# Mutating a helical minibinder against TeaD

The starting design was a 79-residue minibinder that laid its second and third helices against TeaD, a TRAP-T-associated universal stress protein from Betaproteobacteria. Every structure and effect described here was computed by prediction, not measured.

Target sequence: MKILLPFDGSPLALEAVKWVIRLCGEGLSTSVVLANVQEHASLYELVVAHDPLVIEQVSAAAGAHTLQAAQTLLQEAGLAYESEVATGDPAHTLVDILENYGCDLVVMGASGASVLRSAFLGSVANELLHAAAVPVMIVKAAPQSQPDVVE

Starting binder: SKREKMEKVAEEAREKLAKILEEALKNGGEKEFKEYIKEHRKAVKEMRELVENEDDRQAVIDFMGEMIAGYQQVRAELQ

Here is the predicted structure of the unmutated complex.
Amino acid sequence: MKILLPFDGSPLALEAVKWVIRLCGEGLSTSVVLANVQEHASLYELVVAHDPLVIEQVSAAAGAHTLQAAQTLLQEAGLAYESEVATGDPAHTLVDILENYGCDLVVMGASGASVLRSAFLGSVANELLHAAAVPVMIVKAAPQSQPDVVE
Amino acid sequence: SKREKMEKVAEEAREKLAKILEEALKNGGEKEFKEYIKEHRKAVKEMRELVENEDDRQAVIDFMGEMIAGYQQVRAELQ
Repeated sequence: MKILLPFDGSPLALEAVKWVIRLCGEGLSTSVVLANVQEHASLYELVVAHDPLVIEQVSAAAGAHTLQAAQTLLQEAGLAYESEVATGDPAHTLVDILENYGCDLVVMGASGASVLRSAFLGSVANELLHAAAVPVMIVKAAPQSQPDVVE
Repeated sequence: SKREKMEKVAEEAREKLAKILEEALKNGGEKEFKEYIKEHRKAVKEMRELVENEDDRQAVIDFMGEMIAGYQQVRAELQ
């Protein structure tokens, strides 16, 4: 089994990594594709670049730095993984990565770095649920003081 | 050497930019993020003036990536 783990550095993305490690500790045999997608808009806030090659290189470096925390957890857990940093629209790019690596499952946070409330499904997760041809496991925030949410 | 000067500029910038991010976490971030962008760009400009070879150029690229990742992380925490 091969699992796509989208990772943007957010707390819920980190929880998604921990859930995969937990599943493997319970007997799941898997390898991981750890993926970060850099959006052009976030790069242009910090980079005054005249050279598109510079933007591409800085994007790759930023993604590599972002992935380090997840890589450390996977390495410490002894999981086989590959890392992929790409630039583009997050949902479309993740579908491409999913297909290119032949992943069987996506495990991701309900919301990413740009969403204010963890109780809401983020736009990337929502788009992946519609577009992915494989199961998507959504990792939600731990239960909080929300007494009106009873199931 | 120019490389040693570049590494000093980078280290001083890392320390200053880290302090700005700490203040962003205390204050809600809007003013501090604008300051971060200005100081990051200043540091990159100084480092670029010291580049003599491809290894130096790659060091500037790595510095930018590191600072961008840190900025993105703190911005996400404040949303």

On binder helix 2, Tyr36, Ile37 and His40 gathered around target Leu46. Helix 3 set Ile61, Met64 and Ile68 against a hydrophobic patch that included target Leu43, Val47 and Val58, and made hydrogen bonds to target Gln38, Glu45, Gln57 and His65.

Each candidate carried binder mutations made on the incumbent, the best design up to that point.

## Arg57His, Gln73Asn and Gln79Ile

Arg57 hydrogen-bonded to target Gln57, while Gln73 grazed target Gly9 and Gln79 grazed target Ala113 and Ser114. The candidate was predicted to bind less strongly than the incumbent.

Asn73 gained a hydrogen bond to the target Gly9 backbone, but His57 and Ile79 made only glancing contact. Losing arginine's long reach may have outweighed the gain.

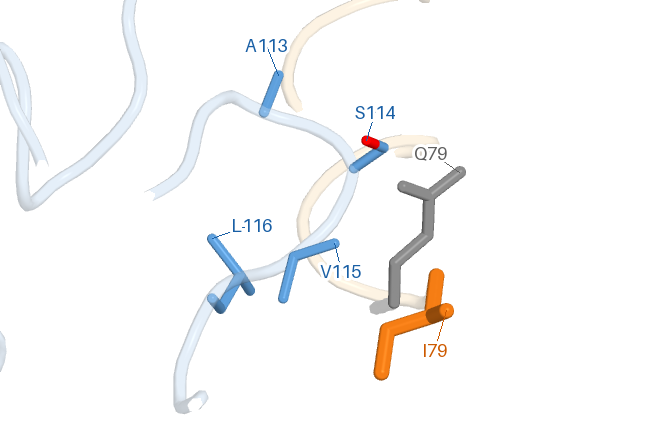
Gln79Ile near target Ala113 and Ser114, with the old side chain gray, the new one orange and target residues blue. Each close-up shows one of several predicted models, with close polar atoms joined by dashes; the text follows the consensus of the predictions, so the two can differ.

## Tyr36Arg, Arg57His and Ile61His

Tyr36 rested on target Leu46, Arg57 bonded to target Gln57, and Ile61 lay across target Gln57 and Val58. With these mutations, predicted binding fell sharply.

The binder could not be placed reliably, so there were no contacts to interpret. Putting polar groups against two hydrophobic sites was a plausible cause.

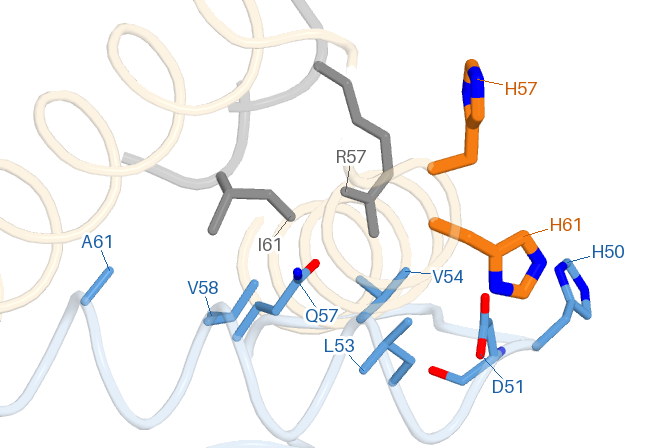
Ile61His and Arg57His, overlaid on the incumbent's pose, near target Val54, Gln57 and Val58.

## Ala76Lys and Glu77Met

Ala76 only brushed target Ala113, and Glu77 had no steady partner. The predicted consequence for binding was a gain, and this candidate became the incumbent.

Lys76 lay against target Asp8, and Met77 just reached target Ser114. Adding a positive charge and removing a negative one probably suited the aspartate's surroundings, though neither mutation was tested alone.

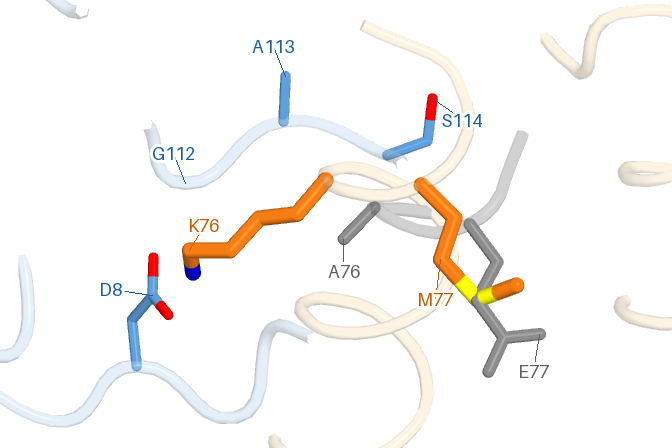
Ala76Lys and Glu77Met near target Asp8, Ala113 and Ser114.

## Asp62Asn and Tyr71His

Asp62 hydrogen-bonded to target His65; Tyr71 bonded to target Glu45 and leaned on target Leu46. The pair produced looser modelled binding than the incumbent.

Both hydrogen bonds disappeared, although His71 kept the leucine contact. Histidine was probably too short to stand in for the tyrosine hydroxyl.

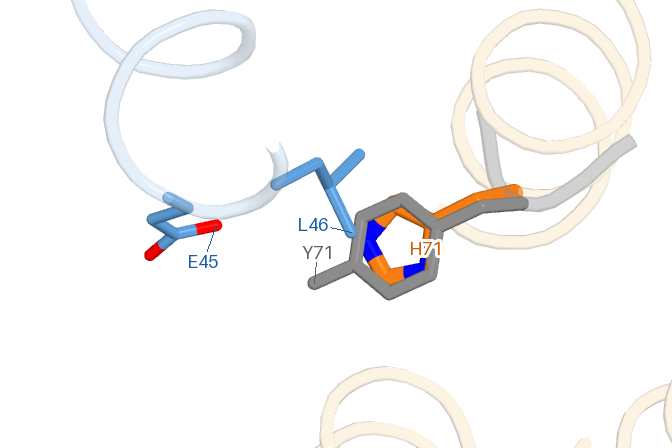
Tyr71His beside target Glu45 and Leu46.

## His40Phe

His40 sat against target Leu46. The mutation was predicted to be favorable and was carried forward.

Phe40 covered the same leucine, and binder Arg41 gained a hydrogen bond to its backbone, while binder Ile37 eased away. A nonpolar ring likely matched leucine better than the polar imidazole had.

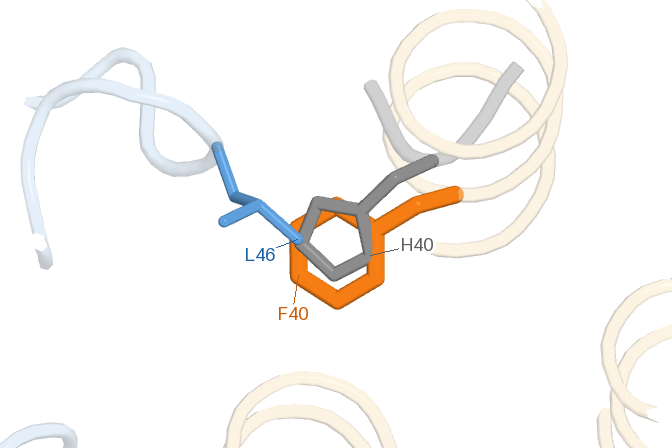
His40Phe beside target Leu46.

## Glu7Asp

Glu7, on helix 1, had no lasting contact with the target. The candidate was predicted to bind about as strongly as the incumbent, which stayed.

Asp7 found no partner either, as might be expected of a conservative change away from the interface.

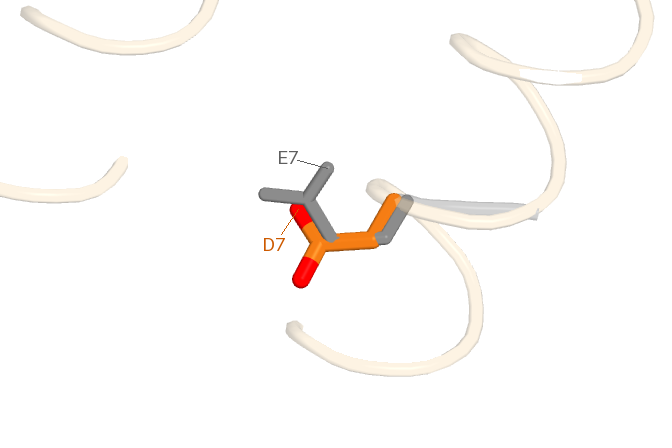
Glu7Asp, with no target residue near enough to draw.

## Ala69Glu

Ala69 was tucked against target His65. With glutamate there, computed binding dropped steeply.

Glu69 touched target His65 and Thr66, but binder Asp62 lost its hydrogen bond to the histidine. Binder Gln73 gained contacts with target Asp8 and Gly9, to no avail. The larger, charged side chain probably crowded a site suited to a methyl group.

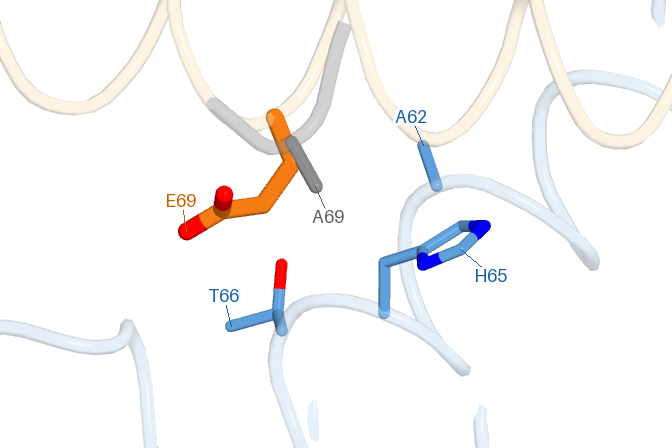
Ala69Glu near target Ala62, His65 and Thr66.

## Glu66Ala

Glu66 also lay against target His65. Trimming it brought a predicted loss of binding.

Ala66 still touched the histidine, but the hydrogen bond from binder Asp62 vanished. Glutamate's length and negative charge may both have helped accommodate that ring.

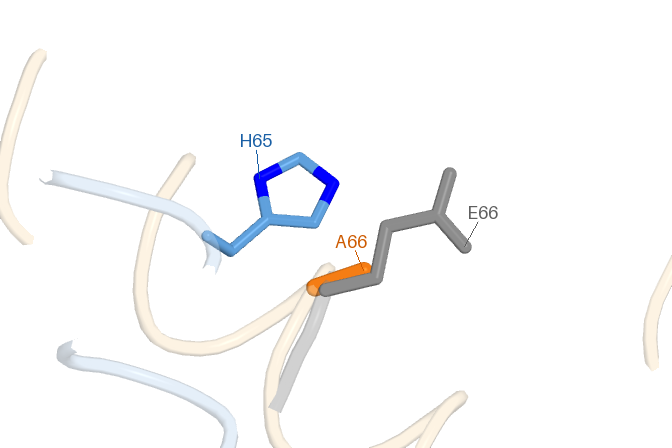
Glu66Ala beside target His65.

## Tyr36Lys, Arg57Ala and Ile68His

Tyr36 contacted target Leu46, Arg57 bonded to target Gln57, and Ile68 met target Leu46 and Ala62. Together the mutations produced far looser predicted binding.

Lys36 and Ala57 lost touch with the target, and His68 met target Tyr44 and Ala62 in a shifted pose that lacked several other hydrogen bonds. A polar ring in the hydrophobic center may have contributed.

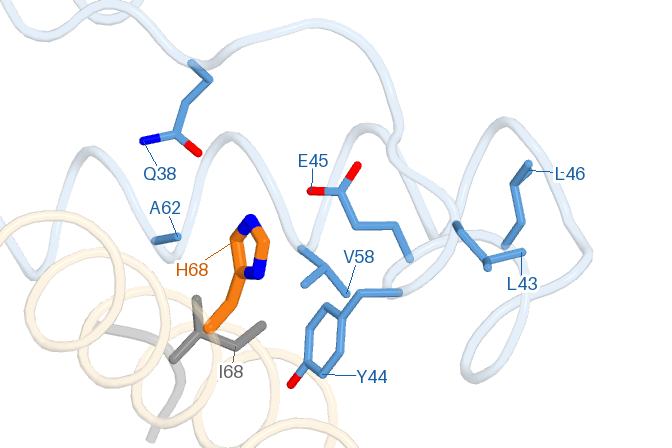
Ile68His among target Leu43, Tyr44, Leu46 and Ala62.

## Ile61Met, Glu66Met and Gln72Leu

Ile61 covered target Gln57 and Val58, Glu66 touched target His65, and Gln72 hydrogen-bonded to target Gln38 and Ser42. The prediction was strongly unfavorable.

Met66 stayed on the histidine, but Met61 lost the valine, and the Leu72 side chain could form no hydrogen bonds. Either loss could have mattered.

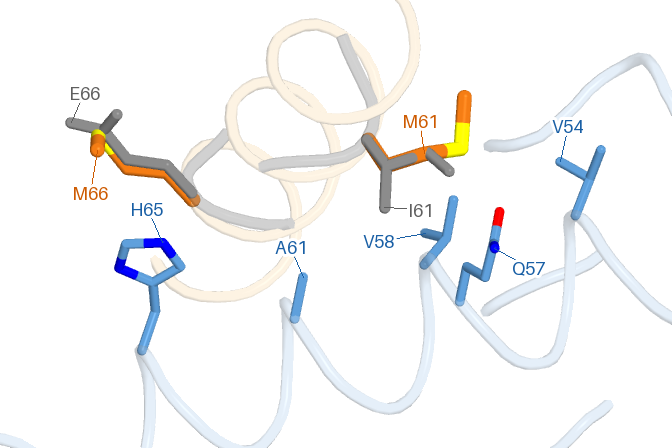
Ile61Met and Glu66Met near target Gln57, Val58 and His65.

## Phe40Leu

Phe40 pressed on target Leu46. This candidate was predicted to bind more weakly than the incumbent.

Leu40 scarcely reached that residue. Binder Tyr36 also lost it, and binder Arg75 lost a salt bridge to target Glu45. Hydrophobicity alone seemed insufficient without the ring's size.

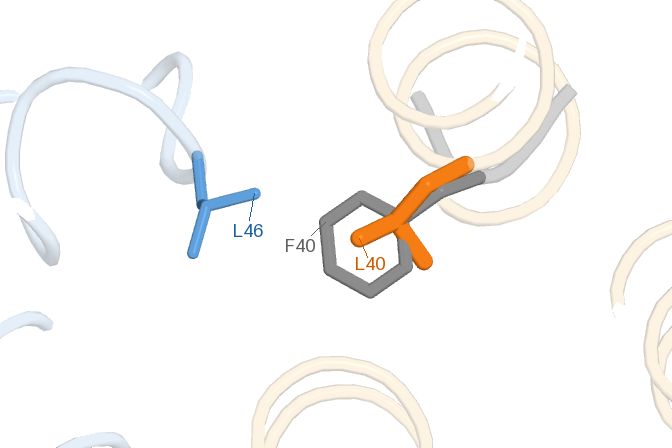
Phe40Leu beside target Leu46.

## Met64Phe and Lys76Pro

Met64 lay on target Val47 and Val58, and Lys76 on target Asp8 and Ser10. With both replaced, expected binding went down markedly.

Phe64 retained both valines, whereas Pro76 traded the lysine's partners for target Ala113. Proline removed a charge and, lacking a backbone NH, may have strained helix 3.

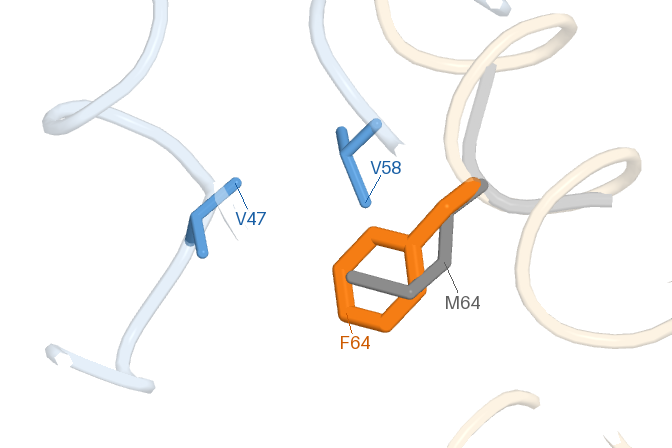
Met64Phe beside target Val47 and Val58.

## Gln73Glu

Gln73 skimmed target Gly9. The mutation made essentially no difference to predicted binding and was not kept.

Glu73 made the same marginal contact, suggesting that this position contributed little.

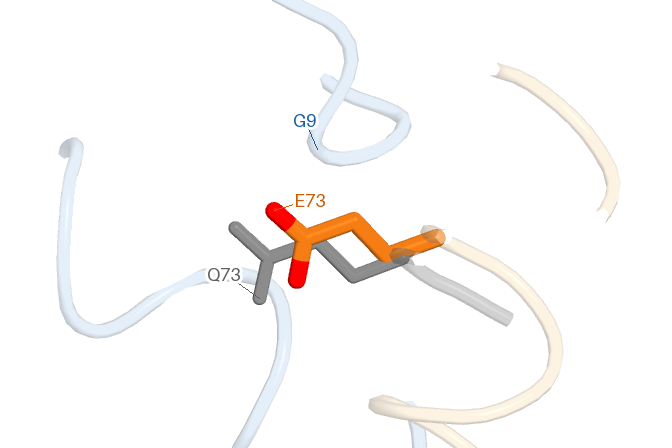
Gln73Glu near target Gly9.

## Phe40Tyr, Glu66Phe and Gln72His

Phe40 contacted target Leu46, Glu66 contacted target His65, and Gln72 bonded to target Gln38 and Ser42. The combination gave much looser modelled binding.

Tyr40 added a hydrogen bond to the leucine's backbone, but binder Arg41 lost its own. Phe66 stayed on the histidine, and His72 kept only the serine. The new bond may merely have displaced an existing one, though no single cause was isolated.

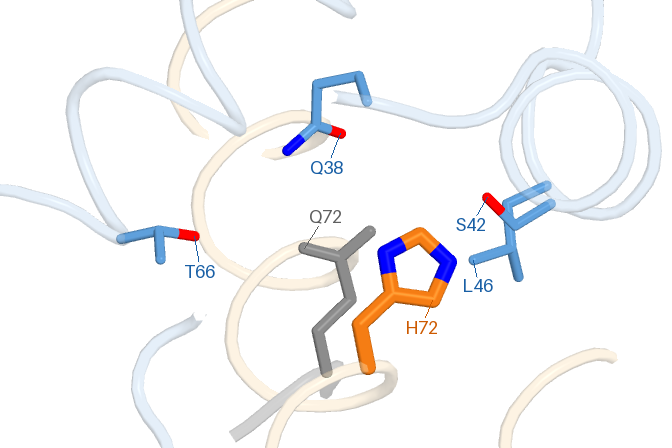
Gln72His near target Gln38 and Ser42.

## Ile37Val, Met64Ile and Arg75Lys

Ile37 lightly touched target Glu45 and Leu46, Met64 covered target Val47 and Val58, and Arg75 formed a salt bridge with target Glu45. The set was predicted to be favorable and became the incumbent.

Val37 and Lys75 kept their predecessors' contacts, while Ile64 retained only target Val58. Binder Ile68 gained target Leu43, and binder Met77 gained a backbone hydrogen bond to target Ser114, although binder Gln72 lost its bond to target Ser42. These shorter side chains may jointly have let the helices settle better.

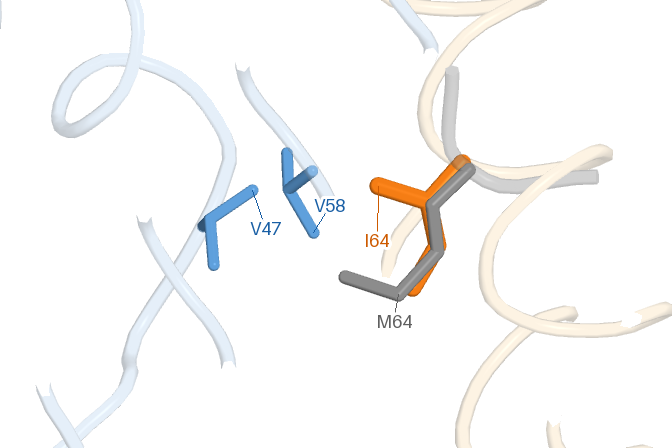
Met64Ile beside target Val47 and Val58.

## Asp62Tyr and Glu66Thr

Asp62 and Glu66 both touched target His65, the aspartate also hydrogen-bonding to it. On their replacement, predicted binding fell heavily.

Thr66 kept contact, but Tyr62 found no stable partner, and binder Met77 lost target Pro11 and Ser114. Stripping both acids from around the histidine was a likely cause.

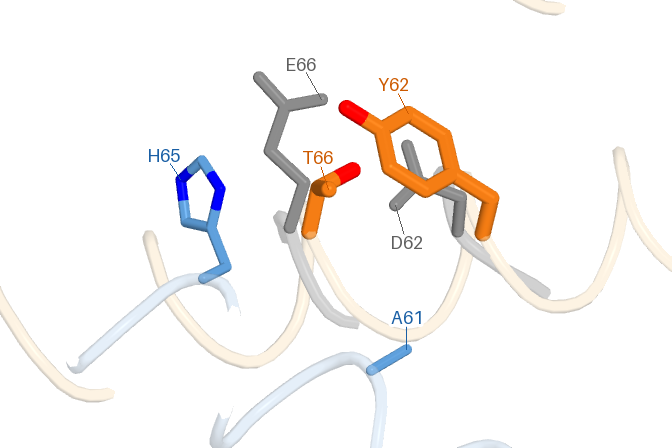
Asp62Tyr and Glu66Thr near target Ala61 and His65.

## Tyr71His and Lys76Arg

Tyr71 engaged target Glu45 and Leu46, and Lys76 touched target Asp8 and Ser10. The computed consequence was a large loss of binding.

Arg76 made a salt bridge with target Asp8 and a hydrogen bond to its backbone. However, His71 moved to target Leu43, and binder Tyr36, Phe40 and Ile68 all left target Leu46. An attractive ion pair apparently could not repay the breakup of that cluster.

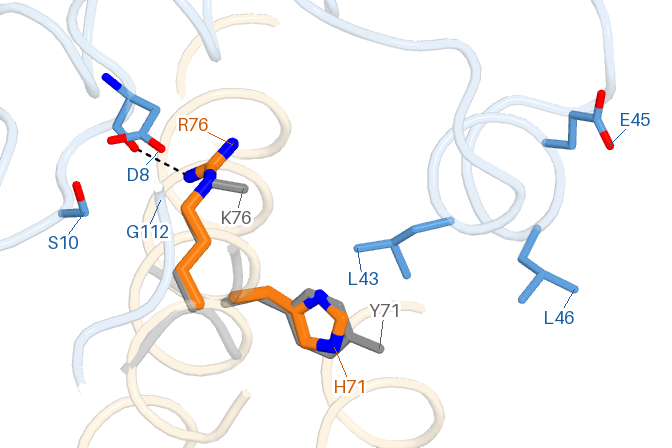
Lys76Arg and Tyr71His near target Asp8, Leu43, Glu45 and Leu46.

## Phe40Met and Glu66Ser

Phe40 rested on target Leu46 and Glu66 on target His65. The pair was predicted to bind far less strongly than the incumbent.

Both replacements kept those partners, but binder Tyr36 and Arg41 lost their holds on the leucine, and binder Met77 lost its backbone hydrogen bond. Flexible methionine may have supported its neighbors less well than a ring.

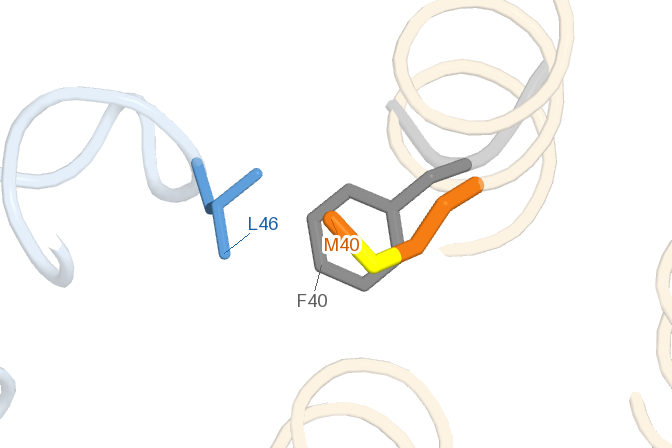
Phe40Met beside target Leu46.

## Ile64Leu, Lys76Asn and Leu78Gln

Ile64 sat on target Val58, Lys76 met target Asp8 and Ser10, and Leu78 grazed target Ser114. With these mutations, modelled binding went far down.

Leu64 kept the valine, but Asn76 made only faint contacts, Gln78 had no steady ones, and binder Met77 lost its bond to target Ser114. The end of helix 3 had probably lost its anchorage.

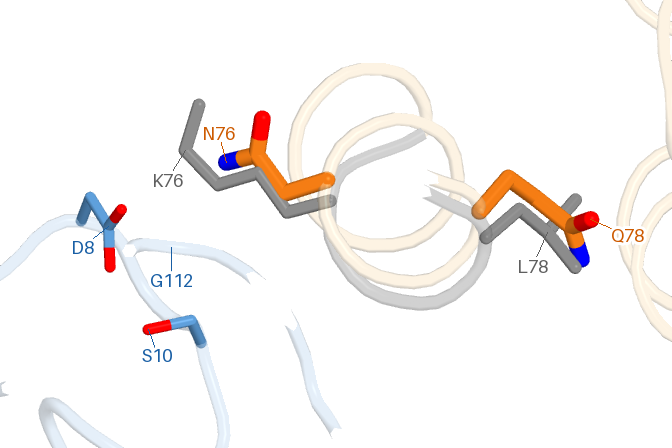
Lys76Asn and Leu78Gln near target Asp8, Ser10 and Gly112.

## The final design

The best design carried Ile37Val, His40Phe, Met64Ile, Arg75Lys, Ala76Lys and Glu77Met. It was predicted to bind far better than the start, with a confidently modelled interface.

Final binder: SKREKMEKVAEEAREKLAKILEEALKNGGEKEFKEYVKEFRKAVKEMRELVENEDDRQAVIDFIGEMIAGYQQVKKMLQ

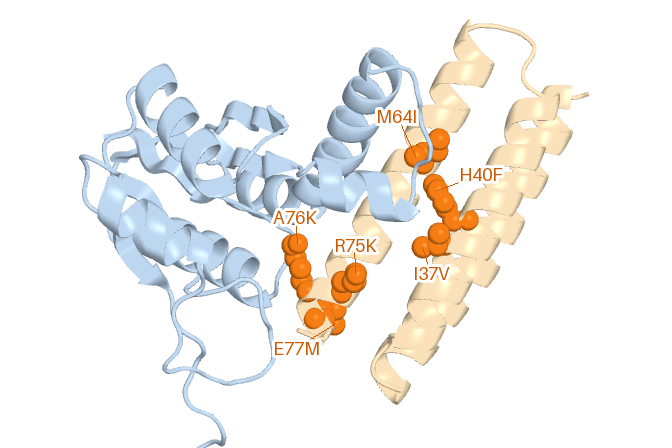
The final complex, with the target pale blue, the binder pale orange and the side chains that differ from the start as orange spheres.

## What TeaD wants from a binder

The predictions favored enclosing target Leu46 with binder Tyr36, Phe40, Ile68 and Tyr71, while binder Ile61 and Ile64 covered target Val58. The evidence was cleanest at position 40, where phenylalanine beat both histidine and leucine.

Around target His65, they favored a small Ala69 alongside acidic Asp62 and Glu66 on the binder. Elsewhere, binder Arg57 and Gln72 supplied hydrogen bonds to target Gln57 and Gln38, and binder Tyr71 and Lys75 paired with target Glu45. Binder Lys76 and Met77 together extended the interface to target Asp8 and Ser114.

The predictions argued against glutamate at binder position 69 and alanine at 66. They also disfavored histidine at 57, 61, 68 or 71 and proline or asparagine at 76, although those appeared only alongside other mutations. Throughout, a new contact was no guarantee of better predicted binding when it came at the expense of the groups around target Leu46 or His65.